Student: The target is a BON domain-containing protein from Micrococcales, possibly just one domain of it: MLNETYEIVIRGTLSPAVLGAFPGFDVTEVEDGFTHLVGTVPDQARLHGLLDTVASLNIELVSVNPRSPDATRTDQHQSTRREET

The starting antibody Fv is: VH: DVQLQESGPSLVKPSQTLSLTCSVTGDSVTNHNNSWIRKFPGNRLEYMGFVRGDGRPRYNPSLKSRISITRDTSKNQYYLDLNSVTTEDTATYYCANNALKYWGQGTLVTVSA VL: DIVLTQSPATLSVTPGNSVSLSCRASQSVESLLHWYQQKSHESPRLLIKYAELRESGIPSRFSGSGSGTDFTLSINSVETEDFGMYFCQQAYKQPSTFGGGTKLEIK

In silico complex, binder last:
């Protein structure tokens, strides 16, 4: 399993300092007090490290979902690599 | 090595539909929001809207009745359709994605009789 | 819509000097403010995201600061390749909007 794209939703907003600690993730949407971040990670260990950072900063995590879980999926997913739910 | 490239007509007549294609290489259109931005004469930029990787669009309300942004995952392309154009739609049109990190080189579209 | 007002409209500078460009928002955008450079006949280039985070490959002479409504792009020791247009963009409230730009030109 190589690079996978995830959407992370948190309640509230993140400072630039915290956003800088999430390399490869960018804010894609702020809606109704929720912040949506999208980015890629190379493996599950990196994803777990990011989630540990969220928890250590007492940030309310709303959801974590693969946005493009496609190495094993149909023509809606163009990548030949995957990961996912 | 993400690259975006606009294609389409450079001249469109008033009342017609302006149709542009953005071809994406080096990444999948399903991974990020895929946007259209235009620059009018005089350097004014307008964010026209985007389509999510899952196909759901979001449009600038000023264009809502005239704009459609769609994508085709099998071709790794996304599209702009702007209906009922006037000379005020003359601009350089850019596609951009991934929170506007990557941009196409832009294509000038002139709306003239 | 959130209006971004950039000033000055034009800034003439001798290479080697430092400058600051202003972007002011009509309401708070928190830190969701980005800066772009656009040279003649080129596409915009992302310089700074989230008010202060320099994008990969951007020289360290570029820096950003601010939050809420008042933002600054600073260029320390301007080089000849820095001349062109500079735009700010807010990504806090839809529709996303851009400032009117500042032209940085050689004195």
């Amino acid at each position: 399993m190589l690079n996978e794209t995830y959407e992370i939703v948190i309640r509230g907003t993140l400072s630039p300092a915290v956003l800088g600690a999430f390399p490869g993730f960018d804010v894609t949407e702020v809606e109704d007090g929720f912040t949506h971040l999208v980015g890629t990670v190379p493996d599950q260990a990196r994803l777990h490290g990011l989630l540990d950072t969220v928890a250590s900063l007492n940030i309310e995590l709303v959801s974590v979902n693969p946005r493009s879980p496609d190495a094993t999926r149909t023509d809606q997913h163009q990548s030949t690599r995957r990961e996912e739910t | 090595d993400v690259q975006l490239q606009e294609s389409g007509p450079s001249l469109v007549k008033p009342s017609q539909t302006l149709s542009l294609t953005c071809s994406v290489t080096g990444d999948s259109v399903t991974n990020h929001n895929n946007s259209w931005i235009r620059k009018f004469p005089g350097n004014r930029l307008e964010y026209m809207g985007f389509v999510r990787g899952d196909g759901r669009p979001r449009y600038n309300p000023s264009l809502k009745s005239r704009i459609s942004i769609t994508r085709d995952t099998s071709k790794n392309q996304y599209y702009l359709d702007l209906n009922s154009v006037t000379t005020e739609d003359t601009a350089t049109y850019y596609c951009a994605n991934n929170a506007l990190k990557y941009w196409g080189q832009g294509t000038l579209v002139t709306v003239s009789a | 819509d959130i209006v971004l007002t950039q000033s000055p409209a034009t800034l003439s500078v001798t290479p080697g000097n430092s400058v600051s460009l202003s972007c002011r928002a009509s309401q708070s955008v928190e830190s969701l403010l980005h800066w772009y450079q656009q040279k003649s006949h080129e596409s915009p280039r992302l310089l700074i995201k989230y008010a202060e985070l320099r994008e990969s490959g951007i020289p360290s002479r570029f820096s950003g600061s601010g939050s809420g409504t008042d933002f600054t792009l600073s260029i320390n020791s301007v080089e000849t390749e820095d001349f062109g247009m500079y735009f700010c963009q807010q990504a806090y409230k839809q529709p996303s909007t851009f400032g009117g730009g500042t032209k940085l030109e050689i004195k």

How does it sit?

Tutor: Numbering each chain sequentially, light-chain S31, E52 and L53 lie against target P16, with L53 also reaching L19 on that helix. Light-chain K49 and Y50 bond to target D26, and heavy-chain R58 forms salt bridges with target E29 and E31. All structures and outcomes here are computed, not measured, so real binding may differ.

Student: Does heavy-chain N to H at position 33 do anything to binding?

Tutor: Not really, it's predicted to be neutral. In CDR-H1, N33 grazes target T28 and R67. Histidine rests more fully on T28 and the pose shifts, without net gain. The starting design remains the incumbent.

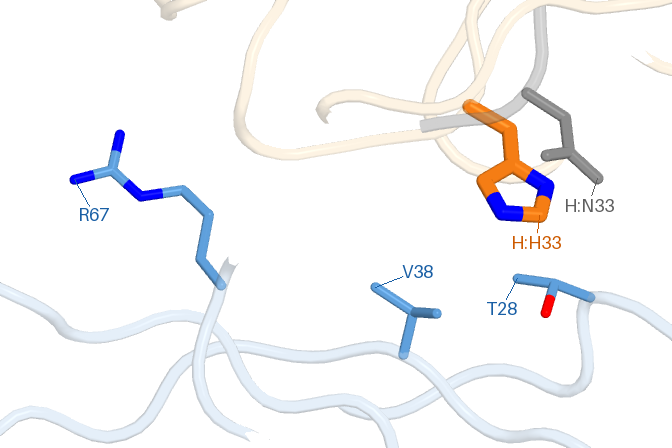
Heavy-chain N to H at position 33, old side chain gray and new orange, with target T28, V38 and R67 in blue. These views use one predicted model apiece and draw its polar contacts as dashes; the text counts only contacts that most of the models share.

Student: Is heavy-chain N to F at position 98 a neutral change?

Tutor: No, it's predicted to be detrimental. N98, in CDR-H3, only brushes target D26, and with phenylalanine the binder cannot be placed reliably. A wholly nonpolar ring may be a poor neighbour for that acid.

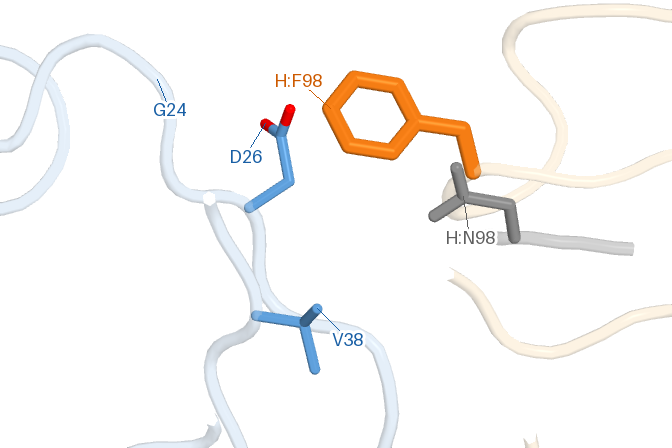
Heavy-chain N to F at position 98, with target G24, D26 and V38.

Student: Evaluate light-chain L to I at position 53.

Tutor: Predicted affinity falls sharply. This CDR-L2 leucine covers target P16 and L19, while the isoleucine candidate finds no dependable pose. Branching nearer the backbone may spoil the fit against the helix.

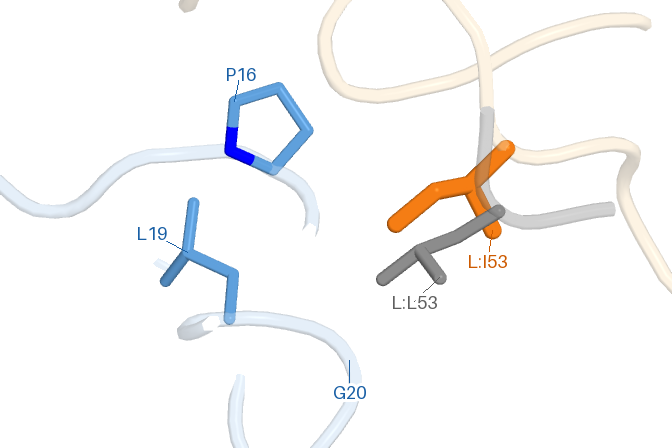
Light-chain L to I at position 53, with target P16, L19 and G20.

Student: Is heavy-chain G to F at position 53 going to bind worse?

Tutor: No, better, by prediction. This CDR-H2 glycine scarcely reaches target R67, whereas phenylalanine lies across T5, E7, V38 and R67, probably filling unused space. The pose shifts, heavy-chain T30 and N31 gain hydrogen bonds to the target, and heavy-chain R52 loses an unfavorable closeness to target R67. This becomes the incumbent.

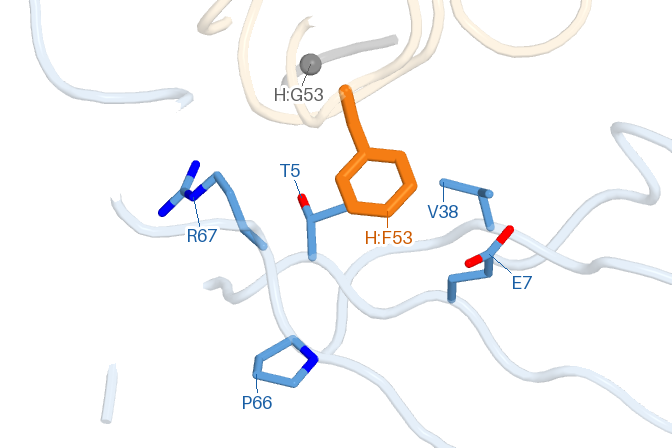
Heavy-chain G to F at position 53, the old binder overlaid on the new pose, with target T5, E7, V38 and R67.

Student: Would you expect heavy-chain N to M at position 31, N to T at 33, F to W at 53 and R to M at 58 to help?

Tutor: No, they should greatly hinder engagement, and no trustworthy pose emerges. Methionine cannot replace N31's side-chain hydrogen bonds to target T5 and R67, or R58's salt bridge to target E29. The contacts of heavy-chain N33 and F53 are also at stake, so blame can't be assigned.

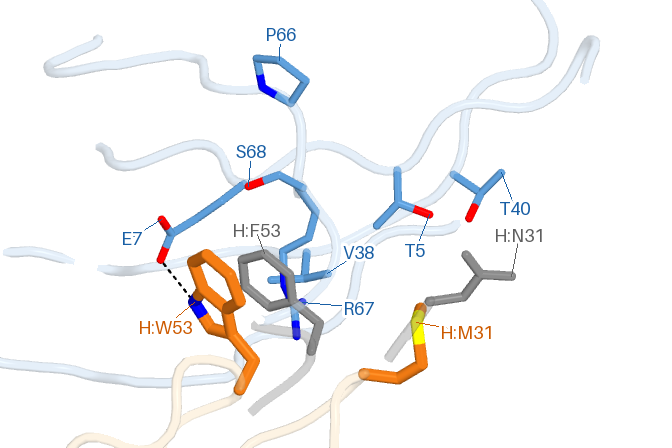
Heavy-chain F to W at position 53 and N to M at 31, with target T5, V38, T40 and R67.

Student: Will heavy-chain G to E at position 55 let the binder engage more strongly?

Tutor: No, about as strongly in the prediction. This CDR-H2 glycine has no lasting contact, and glutamate only skims target R81 and E83. The pose shifts and heavy-chain T30 and N31 lose hydrogen bonds to target R67. The incumbent stays.

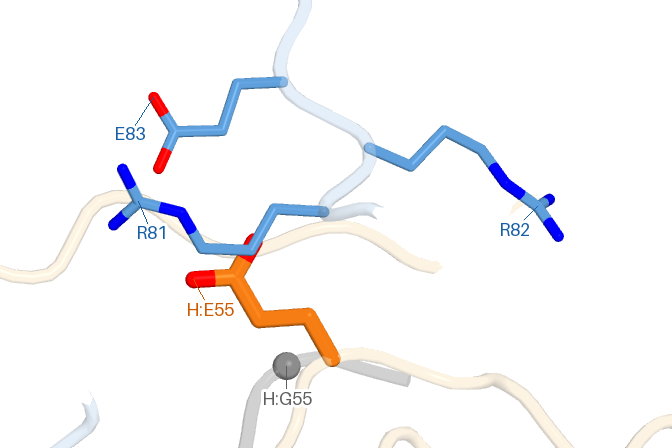
Heavy-chain G to E at position 55, the old binder overlaid on the new pose, with target R81, R82 and E83.

Student: Does light-chain Q to R at position 94 do anything?

Tutor: Not really, it's modelled as neutral and isn't kept. The pose shifts, and this CDR-L3 position trades a hydrogen bond to target E29 for a salt bridge to E31, apparently an even exchange.

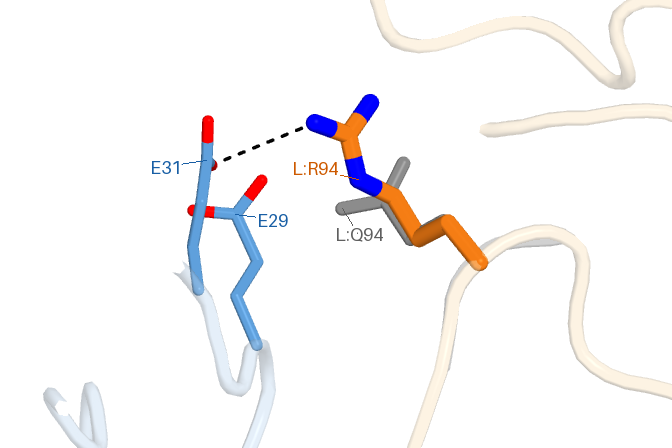
Light-chain Q to R at position 94, with target E29 and E31.

Student: Is heavy-chain D to S at position 54 neutral?

Tutor: No, it's predicted to be beneficial, and becomes the incumbent. In CDR-H2, aspartate makes no stable contact, while serine grazes target S68, D70 and A71. Heavy-chain R58 regains target E31, though heavy-chain R52 loses target E7 and light-chain Q94 loses target E29. The contacts don't clearly explain the gain, but removing negative charge near an acidic surface may help.

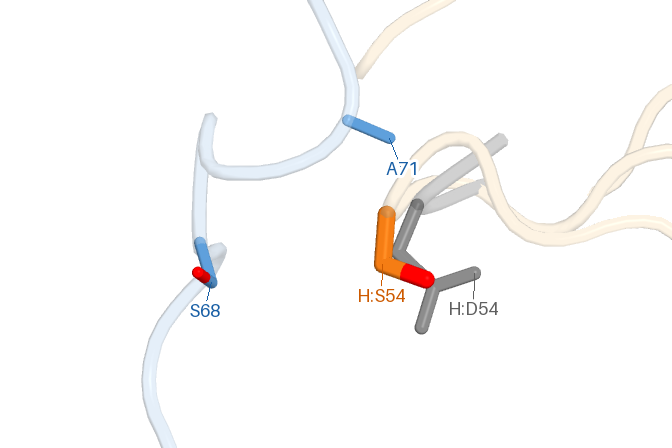
Heavy-chain D to S at position 54, with target S68 and A71.

Student: Evaluate heavy-chain G to S at position 55 and R to S at 58, with light-chain S to G at 31 and L to I at 53.

Tutor: Predicted affinity drops steeply. Heavy-chain position 55 still makes no contact, and 58 loses its salt bridges to target E29 and E31. Light-chain G31, in CDR-L1, hardly reaches target P16, and I53 leaves the helix. New polar contacts in the shifted pose don't compensate.

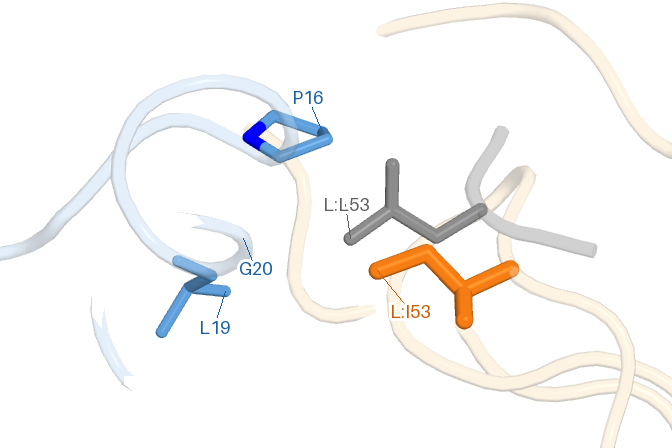
Light-chain L to I at position 53, with target P16, L19 and G20.

Student: Will binding be worse with heavy-chain F to S at position 53 and R to D at 58, plus light-chain Y to E at 50 and Y to R at 92?

Tutor: Yes, far worse in the prediction, with no reliable placement. Rings that covered target V38, V27 and V30 disappear. Acids also replace the binder's partners for target D26, E29 and E31, so repulsion plausibly contributes.

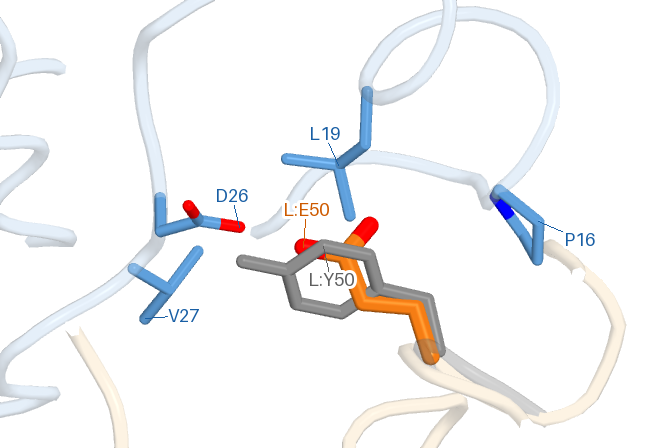
Light-chain Y to E at position 50, overlaid on the earlier pose, with target L19, D26 and V27.

Student: Would you expect help from heavy-chain H to G at position 32, F to G at 53 and A to G at 99, with light-chain S to P at 96?

Tutor: No, they should hinder engagement severely, leaving the pose uncertain. Heavy-chain F53 loses its ring, A99 its methyl against target D26, and H32 a side chain skimming target T40. Light-chain S96 has no regular contact. The glycines may also loosen the loops.

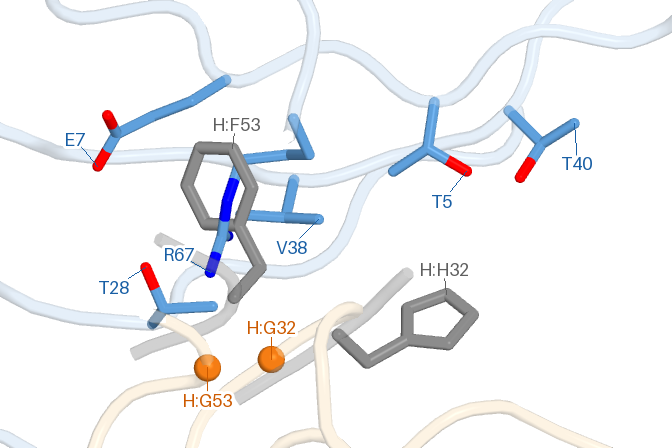
Heavy-chain F to G at position 53 and H to G at 32, with target T5, V38, T40 and R67.

Student: Will light-chain L to W at position 53 strengthen engagement?

Tutor: No, it's predicted to be much weaker. Tryptophan touches target P16 and G20 and hydrogen-bonds to the P16 backbone, but gives up L19. The new bond seems a poor substitute for leucine's fit.

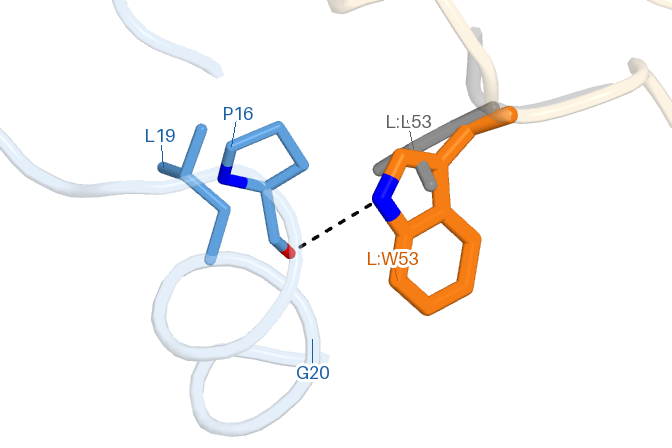
Light-chain L to W at position 53, with target P16, L19 and G20.

Student: Does light-chain L to M at position 53 do anything?

Tutor: Yes, it weakens predicted binding. The pose shifts, and methionine keeps target P16 but also misses L19. With isoleucine and tryptophan, that suggests shape matters here beyond hydrophobicity.

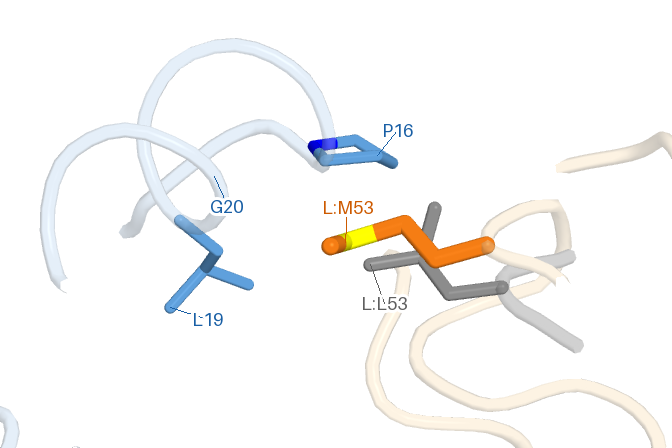
Light-chain L to M at position 53, with target P16, L19 and G20.

Student: Is heavy-chain F to G at position 53 neutral on its own?

Tutor: No, it's computed to be detrimental. The ring's contacts vanish, the pose shifts, and heavy-chain T30, N33 and R58 lose their holds on target R67, T28 and E29 respectively. The ring appears to steady its neighbours too.

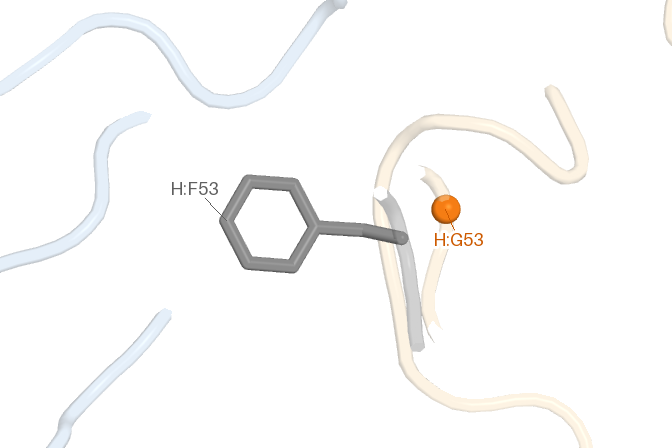
Heavy-chain F to G at position 53, the old binder overlaid on the new pose, with no target residue near enough to draw.

Student: Evaluate heavy-chain N to S at position 33 and R to H at 52, with light-chain E to S at 30 and K to Y at 49.

Tutor: Predicted affinity decreases greatly, and no pose is convincing. Heavy-chain R52 and light-chain framework K49 supply salt bridges to target E29 and D26, which their replacements are unlikely to keep. Contacts with target T28 and T13 are also at risk, so the cause isn't isolated.

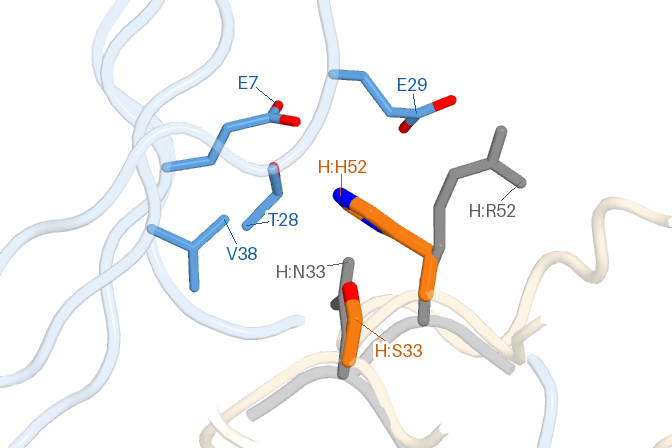
Heavy-chain R to H at position 52 and N to S at 33, overlaid on the earlier pose, with target E7, T28 and E29.

Student: Is heavy-chain R to F at position 58 going to bind worse?

Tutor: Yes, much worse by prediction. This CDR-H2 arginine pairs with target E29 and E31, and with an uncharged ring the binder has no dependable pose. Positive charge here looks important.

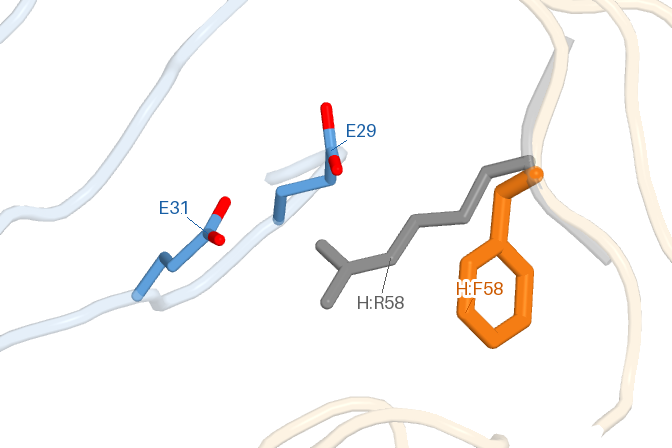
Heavy-chain R to F at position 58, overlaid on the earlier pose, with target E29 and E31.

Student: Would you expect heavy-chain N to H at position 33, R to S at 56, R to K at 58 and N to Y at 98 to help?

Tutor: Yes, they should help, and this candidate becomes the incumbent. H33 still meets target T28, K58 keeps the salt bridge to E31 but not E29, position 56 stays out of contact, and Y98 merely brushes target D26. Heavy-chain H32 gains hydrogen bonds to target D26 and the V38 backbone, while light-chain Y50 loses its bond to D26. That rearrangement may explain the gain, but no single substitution can be credited.

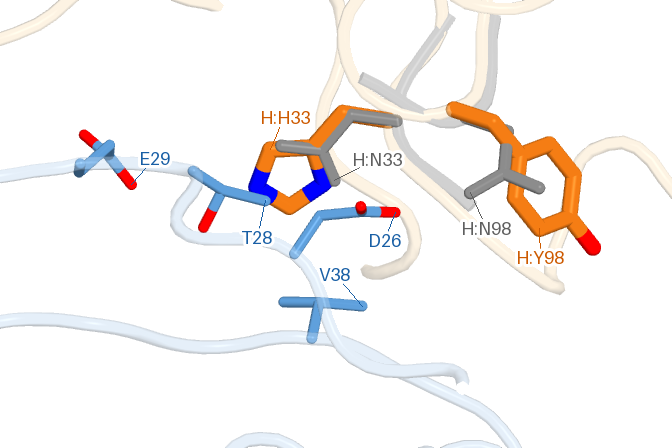
Heavy-chain N to H at position 33 and N to Y at 98, with target D26, T28, E29 and V38.

Student: Will heavy-chain F to L at position 53 and Y to N at 98, with light-chain Y to L at 92 and Q to N at 94, strengthen engagement?

Tutor: No, predicted strength is about the same, so the incumbent stays. Heavy-chain L53 retains only target V38, and N98 still grazes D26. Light-chain L92 keeps target V30, while N94 loses a faint touch on E29. In the shifted pose, heavy-chain N31 and H32 lose bonds, perhaps offset as heavy-chain K58 reaches target E29 and light-chain Y50 regains target D26.

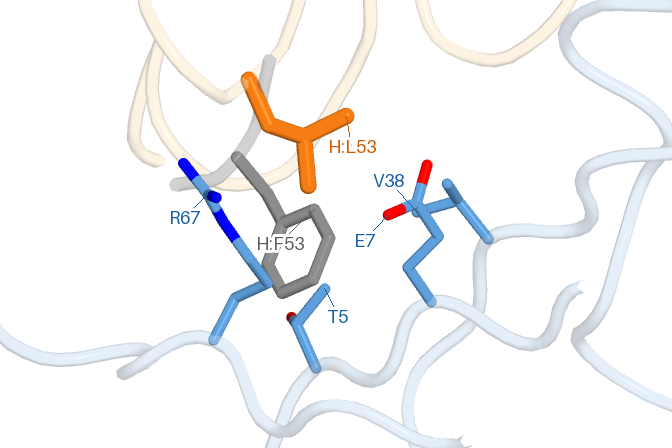
Heavy-chain F to L at position 53, with target T5, E7, V38 and R67.

Student: Which design comes out best?

Tutor: It carries heavy-chain H33, F53, S54, S56, K58 and Y98 with the original light chain, and is predicted to bind far better than the start: VH: DVQLQESGPSLVKPSQTLSLTCSVTGDSVTNHHNSWIRKFPGNRLEYMGFVRFSGSPKYNPSLKSRISITRDTSKNQYYLDLNSVTTEDTATYYCANYALKYWGQGTLVTVSA VL: DIVLTQSPATLSVTPGNSVSLSCRASQSVESLLHWYQQKSHESPRLLIKYAELRESGIPSRFSGSGSGTDFTLSINSVETEDFGMYFCQQAYKQPSTFGGGTKLEIK

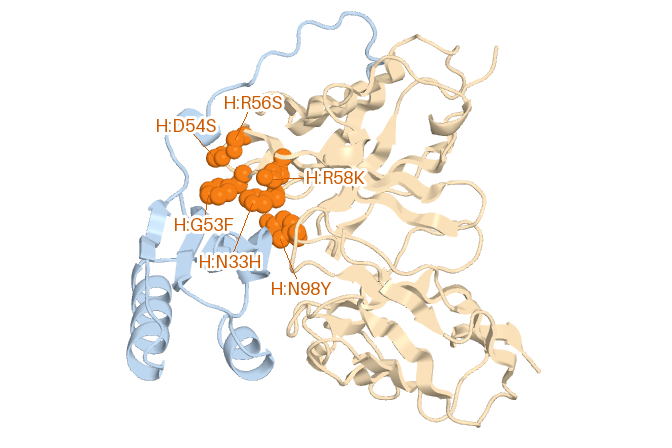
The final complex, target pale blue and binder pale orange, with side chains that differ from the start as orange spheres.

Student: What does this target want from a binder?

Tutor: The predictions favor leucine at light-chain 53 against target P16 and L19, and a sizeable hydrophobic residue at heavy-chain 53 over target V38. Phenylalanine helps there, and leucine is tolerated alongside other changes. They favor arginine or lysine at heavy-chain 58 facing target E31, and a small, uncharged serine over aspartate at heavy-chain 54.

The best design also uses heavy-chain T30, N31 and H32 for hydrogen bonds, heavy-chain R52 and light-chain K49 for salt bridges, and light-chain Y50 over target L19 and V27, though none is tested alone. Its heavy-chain framework contacts with the target's tail are likewise untested.

The predictions argue against reshaping light-chain L53, reducing heavy-chain 53 to glycine, or removing the positive charge at heavy-chain 58.